A phenylalanine juts from a helix of our target, an HTH asnC-type domain-containing protein, with a leucine and an arginine about a turn further along. Beside that helix runs a beta strand whose backbone is open to pairing, and a 93-residue minibinder is modelled across both.

The target sequence: MPAELDRLDMKILDRLQIDASESSSEIADRVGLSQSPCWRRMQRLKEEGYVRHTVAVLDREKFGESMFIFAQLKMSRLSDQERDRFVHAVEATPEILEAYTLFGEMDVMLKVLAPNIAWYQNFTFRTLLRLPGVEDVRSTATLSELKCTHRLPLPSLPG

The starting binder: GRRLRVELEVIRDGRRSRRPLRELEADDPELVEQTLRVALPNGDAVTRRSPQPLEDEALARAVFDEFGRVVESVAADDPDFSFEQTASRRPLD

The predicted pose of the binder on its target:
Amino acid sequence: MPAELDRLDMKILDRLQIDASESSSEIADRVGLSQSPCWRRMQRLKEEGYVRHTVAVLDREKFGESMFIFAQLKMSRLSDQERDRFVHAVEATPEILEAYTLFGEMDVMLKVLAPNIAWYQNFTFRTLLRLPGVEDVRSTATLSELKCTHRLPLPSLPG
Amino acid sequence: GRRLRVELEVIRDGRRSRRPLRELEADDPELVEQTLRVALPNGDAVTRRSPQPLEDEALARAVFDEFGRVVESVAADDPDFSFEQTASRRPLD
């Protein structure tokens, strides 16, 4: 843990992870501070970069049918320039929601949002197989979403 | 042009059958070997193996449409099917 965070800072950050639209007075009530000290802590934490940015989380079900498909890519050996082009192409592809390099047999894991399998077949051929260096794609569609959270489990500080 | 064979493997009631589904002609210099698999919880499954042309859009669409019809016939009544895919690029010999 960074040496500059105390227990109240952790509680404030956790409240921001739950609902960043809460006012400083609402957060203060929850963490046991008056508004002015809470507001000052919030500004410091944001200025120090503990909060990267704030976004709205949309209800995907209200936008029609969709599924997540996890794709694993096997990559050829790439030059630095080719690797940069691969990363840029992934970043520019809005249907790719997450991308990670992997240890093991496969080299990259993607989370893809697809409306249906037919769309995903086309996406495989027109997008994934055309990314620089992609040799193999292994894809598995998900059935249900059991849990999806961006909330970090912040450690408890001794009291 | 090259002749491409699309094959279907069906597992039903514990039995495996395999047959050619379609032959196509293509001039695409690069092929993708694709395997698609749809499976039901009871172990019934459809696997389609096909070379597909990377650069011939019309042919690739035709191959894809054939698989879509087979998937619909297997999975039409069961929303809990699983879907898996592999696709590998292969240089032209």
């Amino acid at each position: 843990m960074p040496a500059e965070l105390d227990r109240l800072d952790m509680k404030i950050l956790d409240r921001l992870q739950i609902d960043a639209s809460e006012s400083s007075s609402e957060i203060a009530d929850r963490v046991g501070l008056s508004q002015s000290p809470c507001w000052r802590r919030m500004q410091r934490l944001k200025e120090e970069g503990y909060v990267r940015h704030t976004v709205a989380v949309l209800d995907r079900e209200k936008f029609g049918e969709s599924m997540f498909i996890f794709a694993q890519l096997k990559m050829s050996r790439l030059s630095d320039q080719e690797r940069d082009r691969f990363v840029h192409a992934v970043e520019a592809t809005p249907e790719i929601l997450e991308a990670y390099t992997l240890f093991g047999e496969m080299d990259v894991m993607l989370k893809v949002l697809a409306p249906n399998i037919a769309w995903y077949q086309n996406f495989t051929f027109r997008t994934l197989l055309r990314l620089p260096g992609v040799e193999d794609v292994r894809s598995t569609a998900t059935l249900s979403e059991l849990k999806c959270t961006h909330r970090l489990p912040l450690p408890s500080l001794p009291g | 042009g090259r002749r491409l064979r699309v094959e279907l493997e069906v597992i039903r009631d514990g039995r495996r059958s395999r047959r050619p589904l379609r032959e196509l002609e293509a001039d695409d210099p690069e092929l993708v070997e694709q395997t698609l698999r749809v499976a039901l919880p009871n172990g019934d499954a459809v696997t389609r193996r096909s070379p597909q042309p990377l650069e011939d859009e019309a042919l690739a669409r035709a191959v894809f449409d054939e698989f879509g019809r087979v998937v619909e016939s297997v999975a039409a009544d069961d929303p809990d099917f699983s879907f898996e895919q592999t696709a590998s690029r292969r240089p032209l010999d």

Every structure here, and every gain, loss or tie, is a computational estimate rather than a measurement. Each mutant is built on the template, meaning the best design so far, and compared with it. Substitutions are always in the binder.

Carrying p.Phe83His and p.Glu84Asp, the binder forms a weaker predicted interaction than the template does. Both positions lie on the binder's pairing strand, the one that runs along the target's strand. Phe83 rests against target Ile117 and Ala141 and shares a backbone hydrogen bond with the latter, while Glu84 only grazes target Ser139 and Thr140. The mutant has no reliable pose to inspect. Polar histidine plausibly suits that greasy spot less well, although the aspartate could contribute.

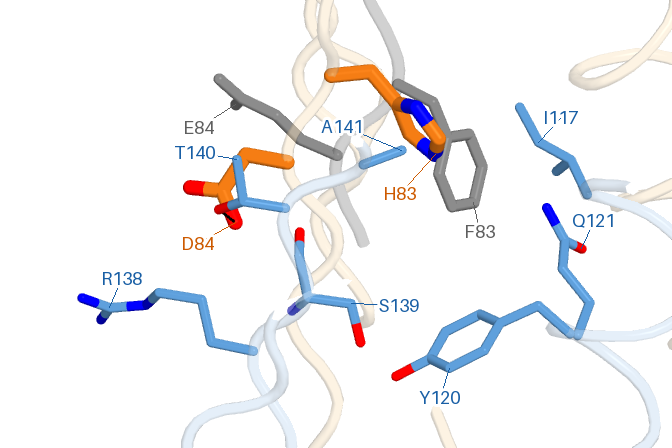
The p.Phe83His and p.Glu84Asp substitutions, with old side chains in gray, new ones in orange, and target residues including Ile117, Thr140 and Ala141 in blue. Throughout, dashed lines are the polar contacts of just the one model drawn; the discussion ignores those that don't recur across predictions.

According to the prediction, p.Gln85Leu with p.Ala87Ile makes the binder worse at holding the target. Further along the same strand, Gln85 hydrogen-bonds to target Thr124 and Ser139, and little Ala87 tucks against target Leu129. Leucine cannot make those side-chain bonds, and isoleucine needs more room. Either might explain the loss, but the new complex is too uncertain to say.

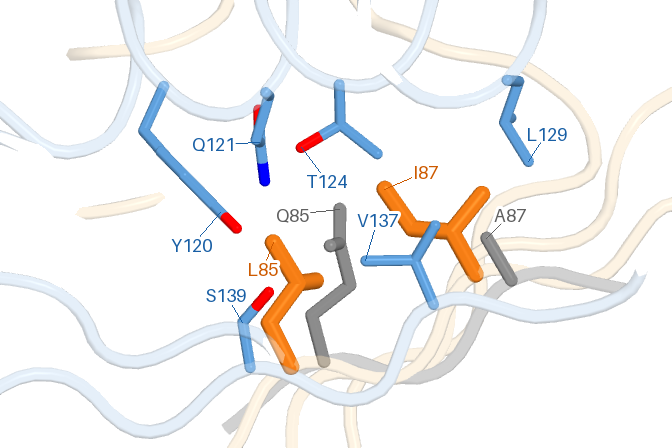
The p.Gln85Leu and p.Ala87Ile substitutions beside target Thr124, Leu129 and Ser139.

Swap in p.Phe83Trp alone and the design ends up a weaker binder in the model. No trustworthy arrangement emerges, but this time the cause is a single residue. Tryptophan is still aromatic, so the space by target Ile117 and Ala141 seems to care about the size and shape of the ring.

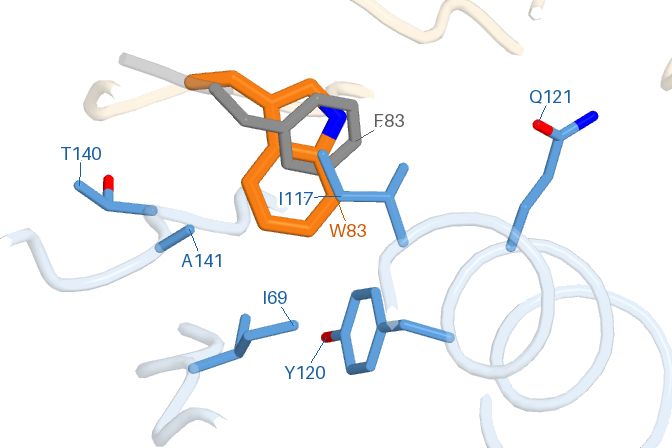
The p.Phe83Trp substitution among target Ile69, Ile117, Tyr120 and Ala141.

Versus the template, the mutant with p.Gln85Thr and p.Thr86Leu is predicted to be the weaker binder. Its placement is unresolved. Binder Thr86 makes only glancing contact with target Val137 and Arg138, so suspicion leans toward position 85. Threonine is polar, but may be too short to stand in for glutamine between target Thr124 and Ser139.

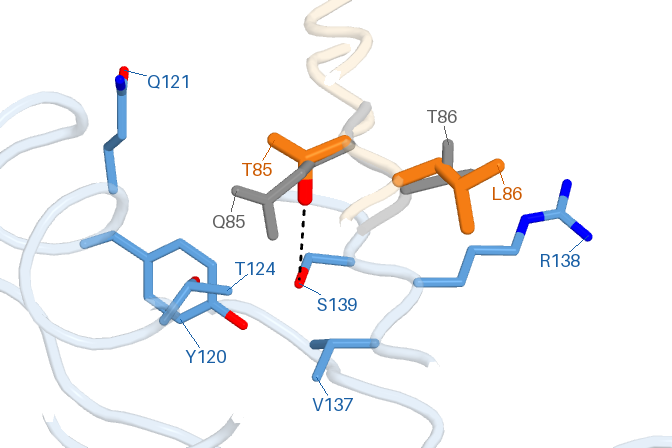
The p.Gln85Thr and p.Thr86Leu substitutions near target Thr124, Val137, Arg138 and Ser139.

With p.Gln85Thr and p.Ser88Lys, the binder's computed interaction is weaker than the template's. Besides shortening residue 85, this pair removes the serine hydroxyl that bonds to target Asp136. Lysine could in principle pair with that aspartate, but there is no dependable structure to show it, and any benefit fails to rescue the mutant.

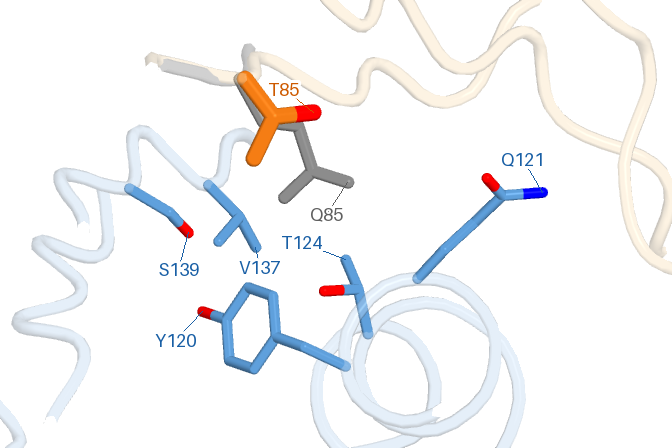
The p.Gln85Thr substitution with target Gln121, Thr124 and Ser139.

The prediction has p.Leu54Phe plus p.Phe64Gly making the binder better at holding the target. In a binder loop, Leu54 leans on target Leu129, whereas the new phenylalanine lies against target Arg130 and hydrogen-bonds to it through its own backbone. On the binder's helix, Phe64 gives up its packing against target Ala118 and Gln121, and the glycine's backbone bonds to Gln121.

The effects spread. Binder Glu57 now reaches target Arg130, binder Asp65 bonds to target Asn122, and binder Phe83 meets target Ile69. Meanwhile binder Gln34 lets go of target Gln121 and Phe125, and binder Glu55 loses its salt bridge to Arg130. An aromatic ring is a good partner for arginine, and removing bulk may let the helix settle, but neither substitution can claim the gain alone. Both enter the template.

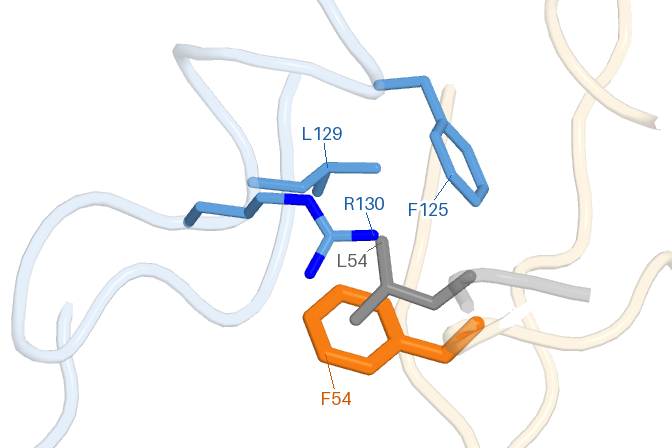
The p.Leu54Phe substitution next to target Phe125, Leu129 and Arg130.

Put in p.Pro79Trp and p.Ala87Trp and the expected result is a far weaker binder. Loop residue Pro79 just brushes target Leu143, while Ala87 sits against target Leu129 and pairs its backbone with target Val137. The mutant cannot be placed with confidence. A tryptophan at 87 could well pry the strands apart, though losing proline's stiffness might also unsettle the loop.

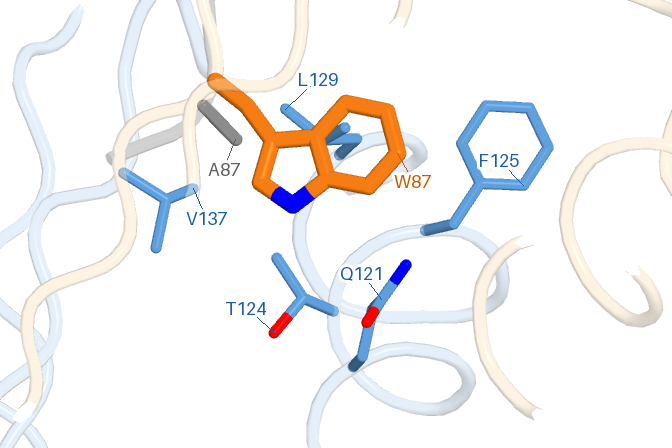
The p.Ala87Trp substitution with target Phe125, Leu129 and Val137.

Next to the template, the p.Glu55Met and p.Phe67Arg mutant is modelled as much the weaker binder, with no settled position on the target. Glu55, in a loop, by now hardly reaches target Arg130, but Phe67 on the binder's helix covers target Ile117. Replacing that hydrophobic cover with a charge is the likelier culprit.

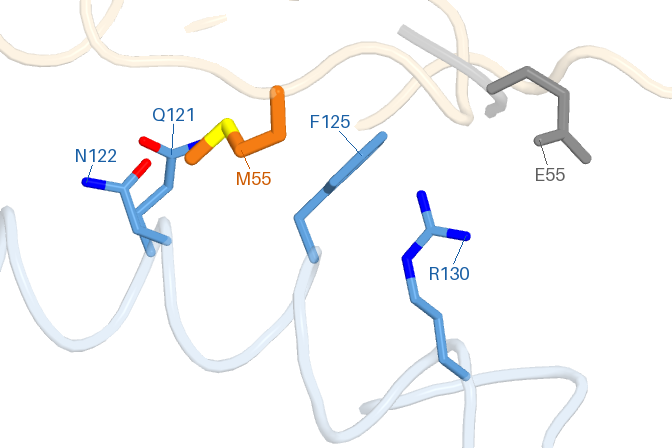
The p.Glu55Met substitution, laid onto the earlier design's pose, with target Phe125 and Arg130.

Carrying p.Val38Ala and p.Glu57Arg, the binder has a far weaker predicted interaction than the template. Strand residue Val38 only skims target Ile117. Glu57, on the helix, lies against target Phe125 and Arg130 and forms a salt bridge with the arginine. Reversing its charge probably sets two positive groups against each other, although no credible pose confirms this, and trimming the valine could disturb the binder's own fold.

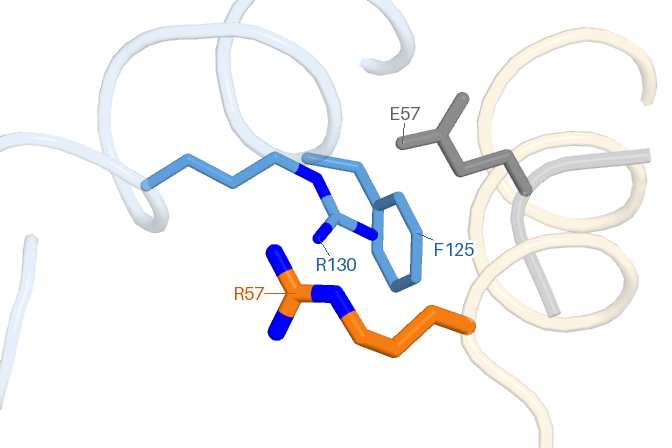
The p.Glu57Arg substitution, superimposed on the earlier design's pose, beside target Phe125 and Arg130.

By the computation, p.Phe67Ser with p.Phe83Tyr leaves the binder much worse at holding the target. Both original rings touch target Ile117, and Phe83 also nestles among target Ile69, Tyr120 and Ala141. The new geometry is uncertain, but serine removes one ring while tyrosine adds a hydroxyl to the other, and both changes look ill suited to a largely nonpolar patch.

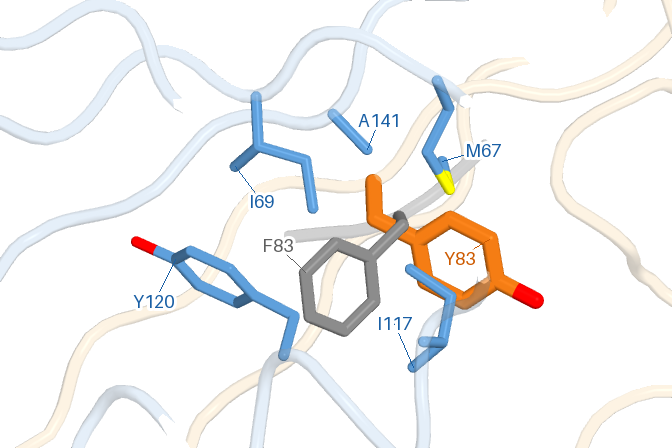
The p.Phe83Tyr substitution amid target Met67, Ile69, Ile117, Tyr120 and Ala141.

Swap in p.Glu57Phe and p.Ala60Met and the design is predicted to bind about like the template, which stays. Phe57 keeps contact with target Phe125 and Arg130 and adds Arg126, but forfeits the salt bridge. On the same binder helix, Met60 reaches target Gln121 and Asn122 as well as the Phe125 that alanine touches. Binder Glu55 takes over the bridge to Arg130, and binder Asp65 loses its bond to Asn122. The trades appear to cancel, so touching more of the target is no guarantee of progress.

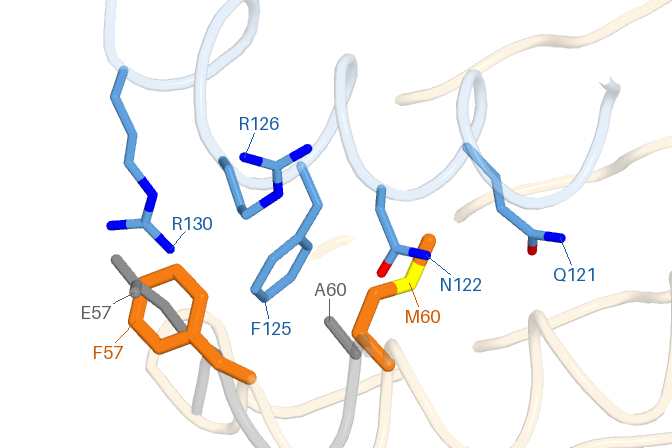
The p.Glu57Phe and p.Ala60Met substitutions along target Gln121, Asn122, Phe125, Arg126 and Arg130.

Versus the template, p.Ser88Arg is computed to give a roughly equal binder, and it is not kept. Serine's hydrogen bond to target Asp136 becomes a salt bridge with some packing. However, the arginine also approaches the like charge of target Arg138, and the bond from binder Asp65 to target Asn122 disappears. Those costs may offset the new attraction.

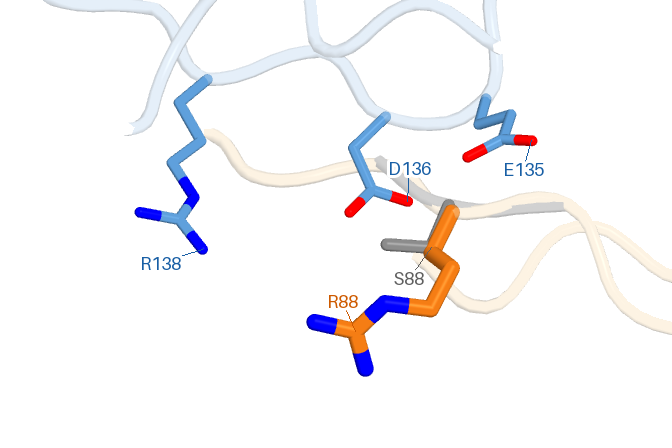
The p.Ser88Arg substitution opposite target Glu135, Asp136 and Arg138.

With p.Val32Ile and p.Phe54Tyr, the modelled interaction is far weaker than the template's. Strand residue Val32 fits against target Phe125 and Leu129, and Phe54 against target Arg130. The additions amount to one carbon and one hydroxyl, yet no convincing complex forms. A snug fit is one possible reading, but the contacts do not really explain so large a drop.

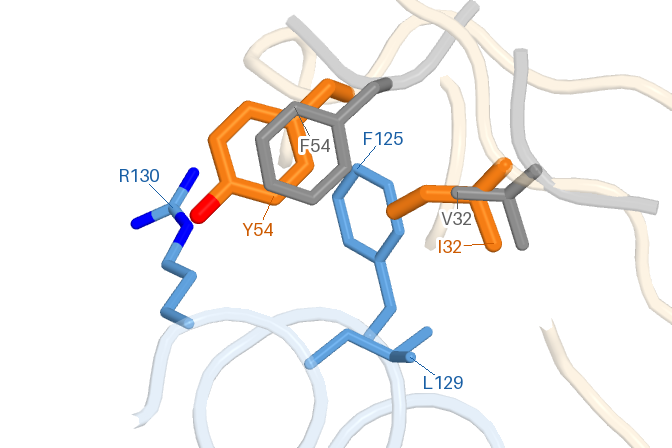
The p.Val32Ile and p.Phe54Tyr substitutions around target Phe125, Leu129 and Arg130.

According to the prediction, p.Leu36Ala improves the binder's hold on the target. From its strand, Leu36 presses on target Gln121, which alanine scarcely reaches. Nearby, binder Gln34 gains a hydrogen bond to the backbone of Gln121, while binder Gln85 loses some packing against target Ser139. The leucine may have been crowding a polar spot that is better served by hydrogen bonding. Ala36 joins the template.

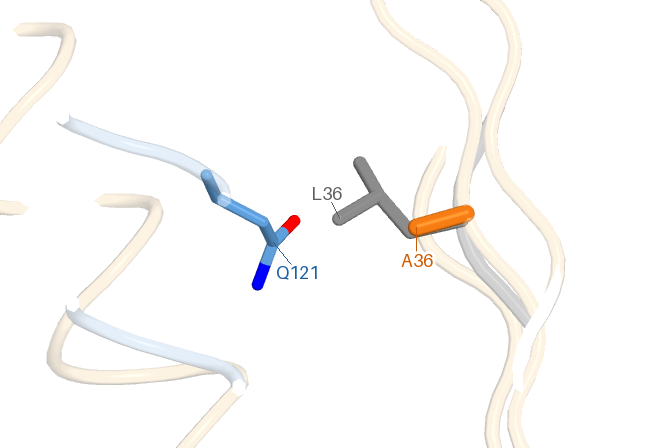
The p.Leu36Ala substitution beside target Gln121.

Bring in p.Phe54Gln and p.Phe83His and the design ends up far weaker in predicted binding. One ring leaves target Arg130, and the other leaves its seat among target Ile69, Ile117, Tyr120, Gln121 and Ala141. Polar replacements probably reproduce that packing poorly, though with two changes and no reliable structure the blame cannot be divided.

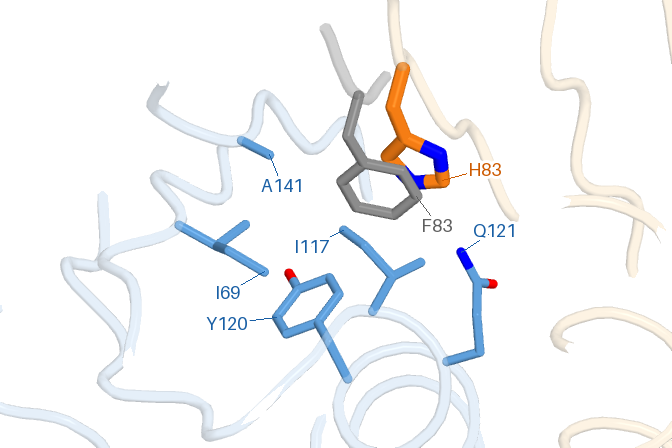
The p.Phe83His substitution with target Ile69, Ile117, Tyr120, Gln121 and Ala141.

Against the template, the p.Gln52Ile and p.Asp80Glu mutant is expected to be the stronger binder. Strand position 52 touches target Phe125 before and after, but isoleucine offers the ring a wholly nonpolar surface. At loop position 80, the longer glutamate turns a faint touch on target Leu143 into real packing. Binder Glu57 also regains contact with Phe125, while binder Ala87 slips off target Leu129. Either substitution could be responsible, and both are carried forward.

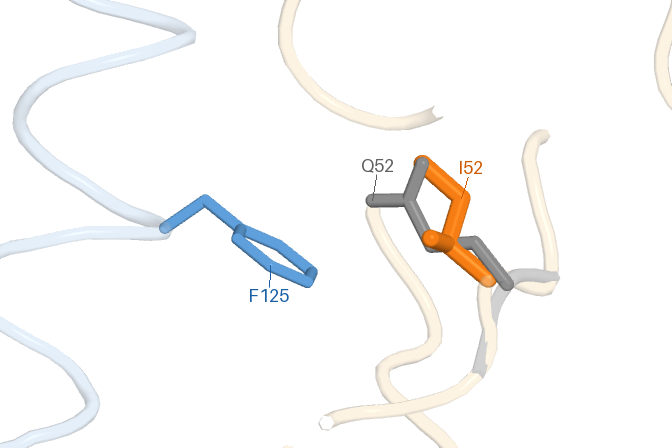
The p.Gln52Ile substitution facing target Phe125.

Carrying p.Arg61Asn, the binder forms a predicted interaction that about matches the template's. On the binder's helix, asparagine settles against target Asn122, which arginine hardly meets. Binder Asp65 recovers its bond to Asn122 and binder Ala87 returns to target Leu129, but binder Glu57 loses both its contact with target Phe125 and its salt bridge to Arg130. It looks like an even exchange, and Arg61 stays.

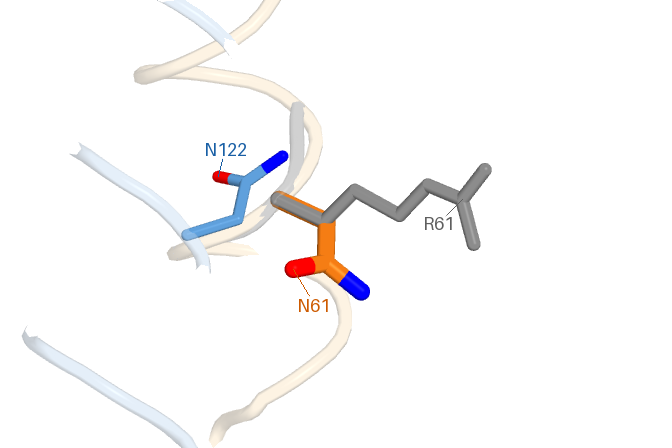
The p.Arg61Asn substitution next to target Asn122.

The best design of the series therefore carries p.Leu36Ala, p.Gln52Ile, p.Leu54Phe, p.Phe64Gly and p.Asp80Glu. It ranks far above the start in predicted binding, and its interface is modelled with confidence.

Its sequence: GRRLRVELEVIRDGRRSRRPLRELEADDPELVEQTARVALPNGDAVTRRSPIPFEDEALARAVGDEFGRVVESVAADDPEFSFEQTASRRPLD

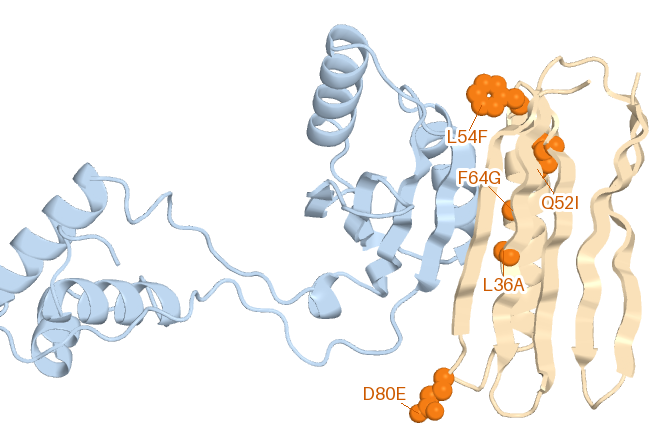
The whole final complex, with the target in pale blue, the binder in pale orange, and side chains that differ from the start as orange spheres.

So what does this target want? The predictions favor a binder strand whose positions 83, 85, 87 and 89 pair with the backbone of target Ala141, Ser139, Val137 and Glu135. They favor phenylalanine at 83, in the hydrophobic patch around target Ile117, and glutamine at 85, bonding to target Gln121, Thr124 and Ser139. Position 87 seems best kept small, while 88 accepts serine or arginine opposite target Asp136.

Along the target's helix, the favored binder surrounds target Phe125 with nonpolar Val32, Ile52 and Ala60, covers target Ile117 with Phe67, and meets target Arg130 with Phe54 and an acid such as Glu57. Near target Gln121 it keeps things small, with alanine at 36 and glycine at 64.

The predictions argue against a larger or more polar ring at 83, shorter or greasy side chains at 85, bulk at 87, polar replacements at 54 or 67, and a positive charge at 57. Many of these lessons come from paired substitutions and remain inferences. The cleanest are the preferences for phenylalanine over tryptophan at 83 and for alanine over leucine at 36.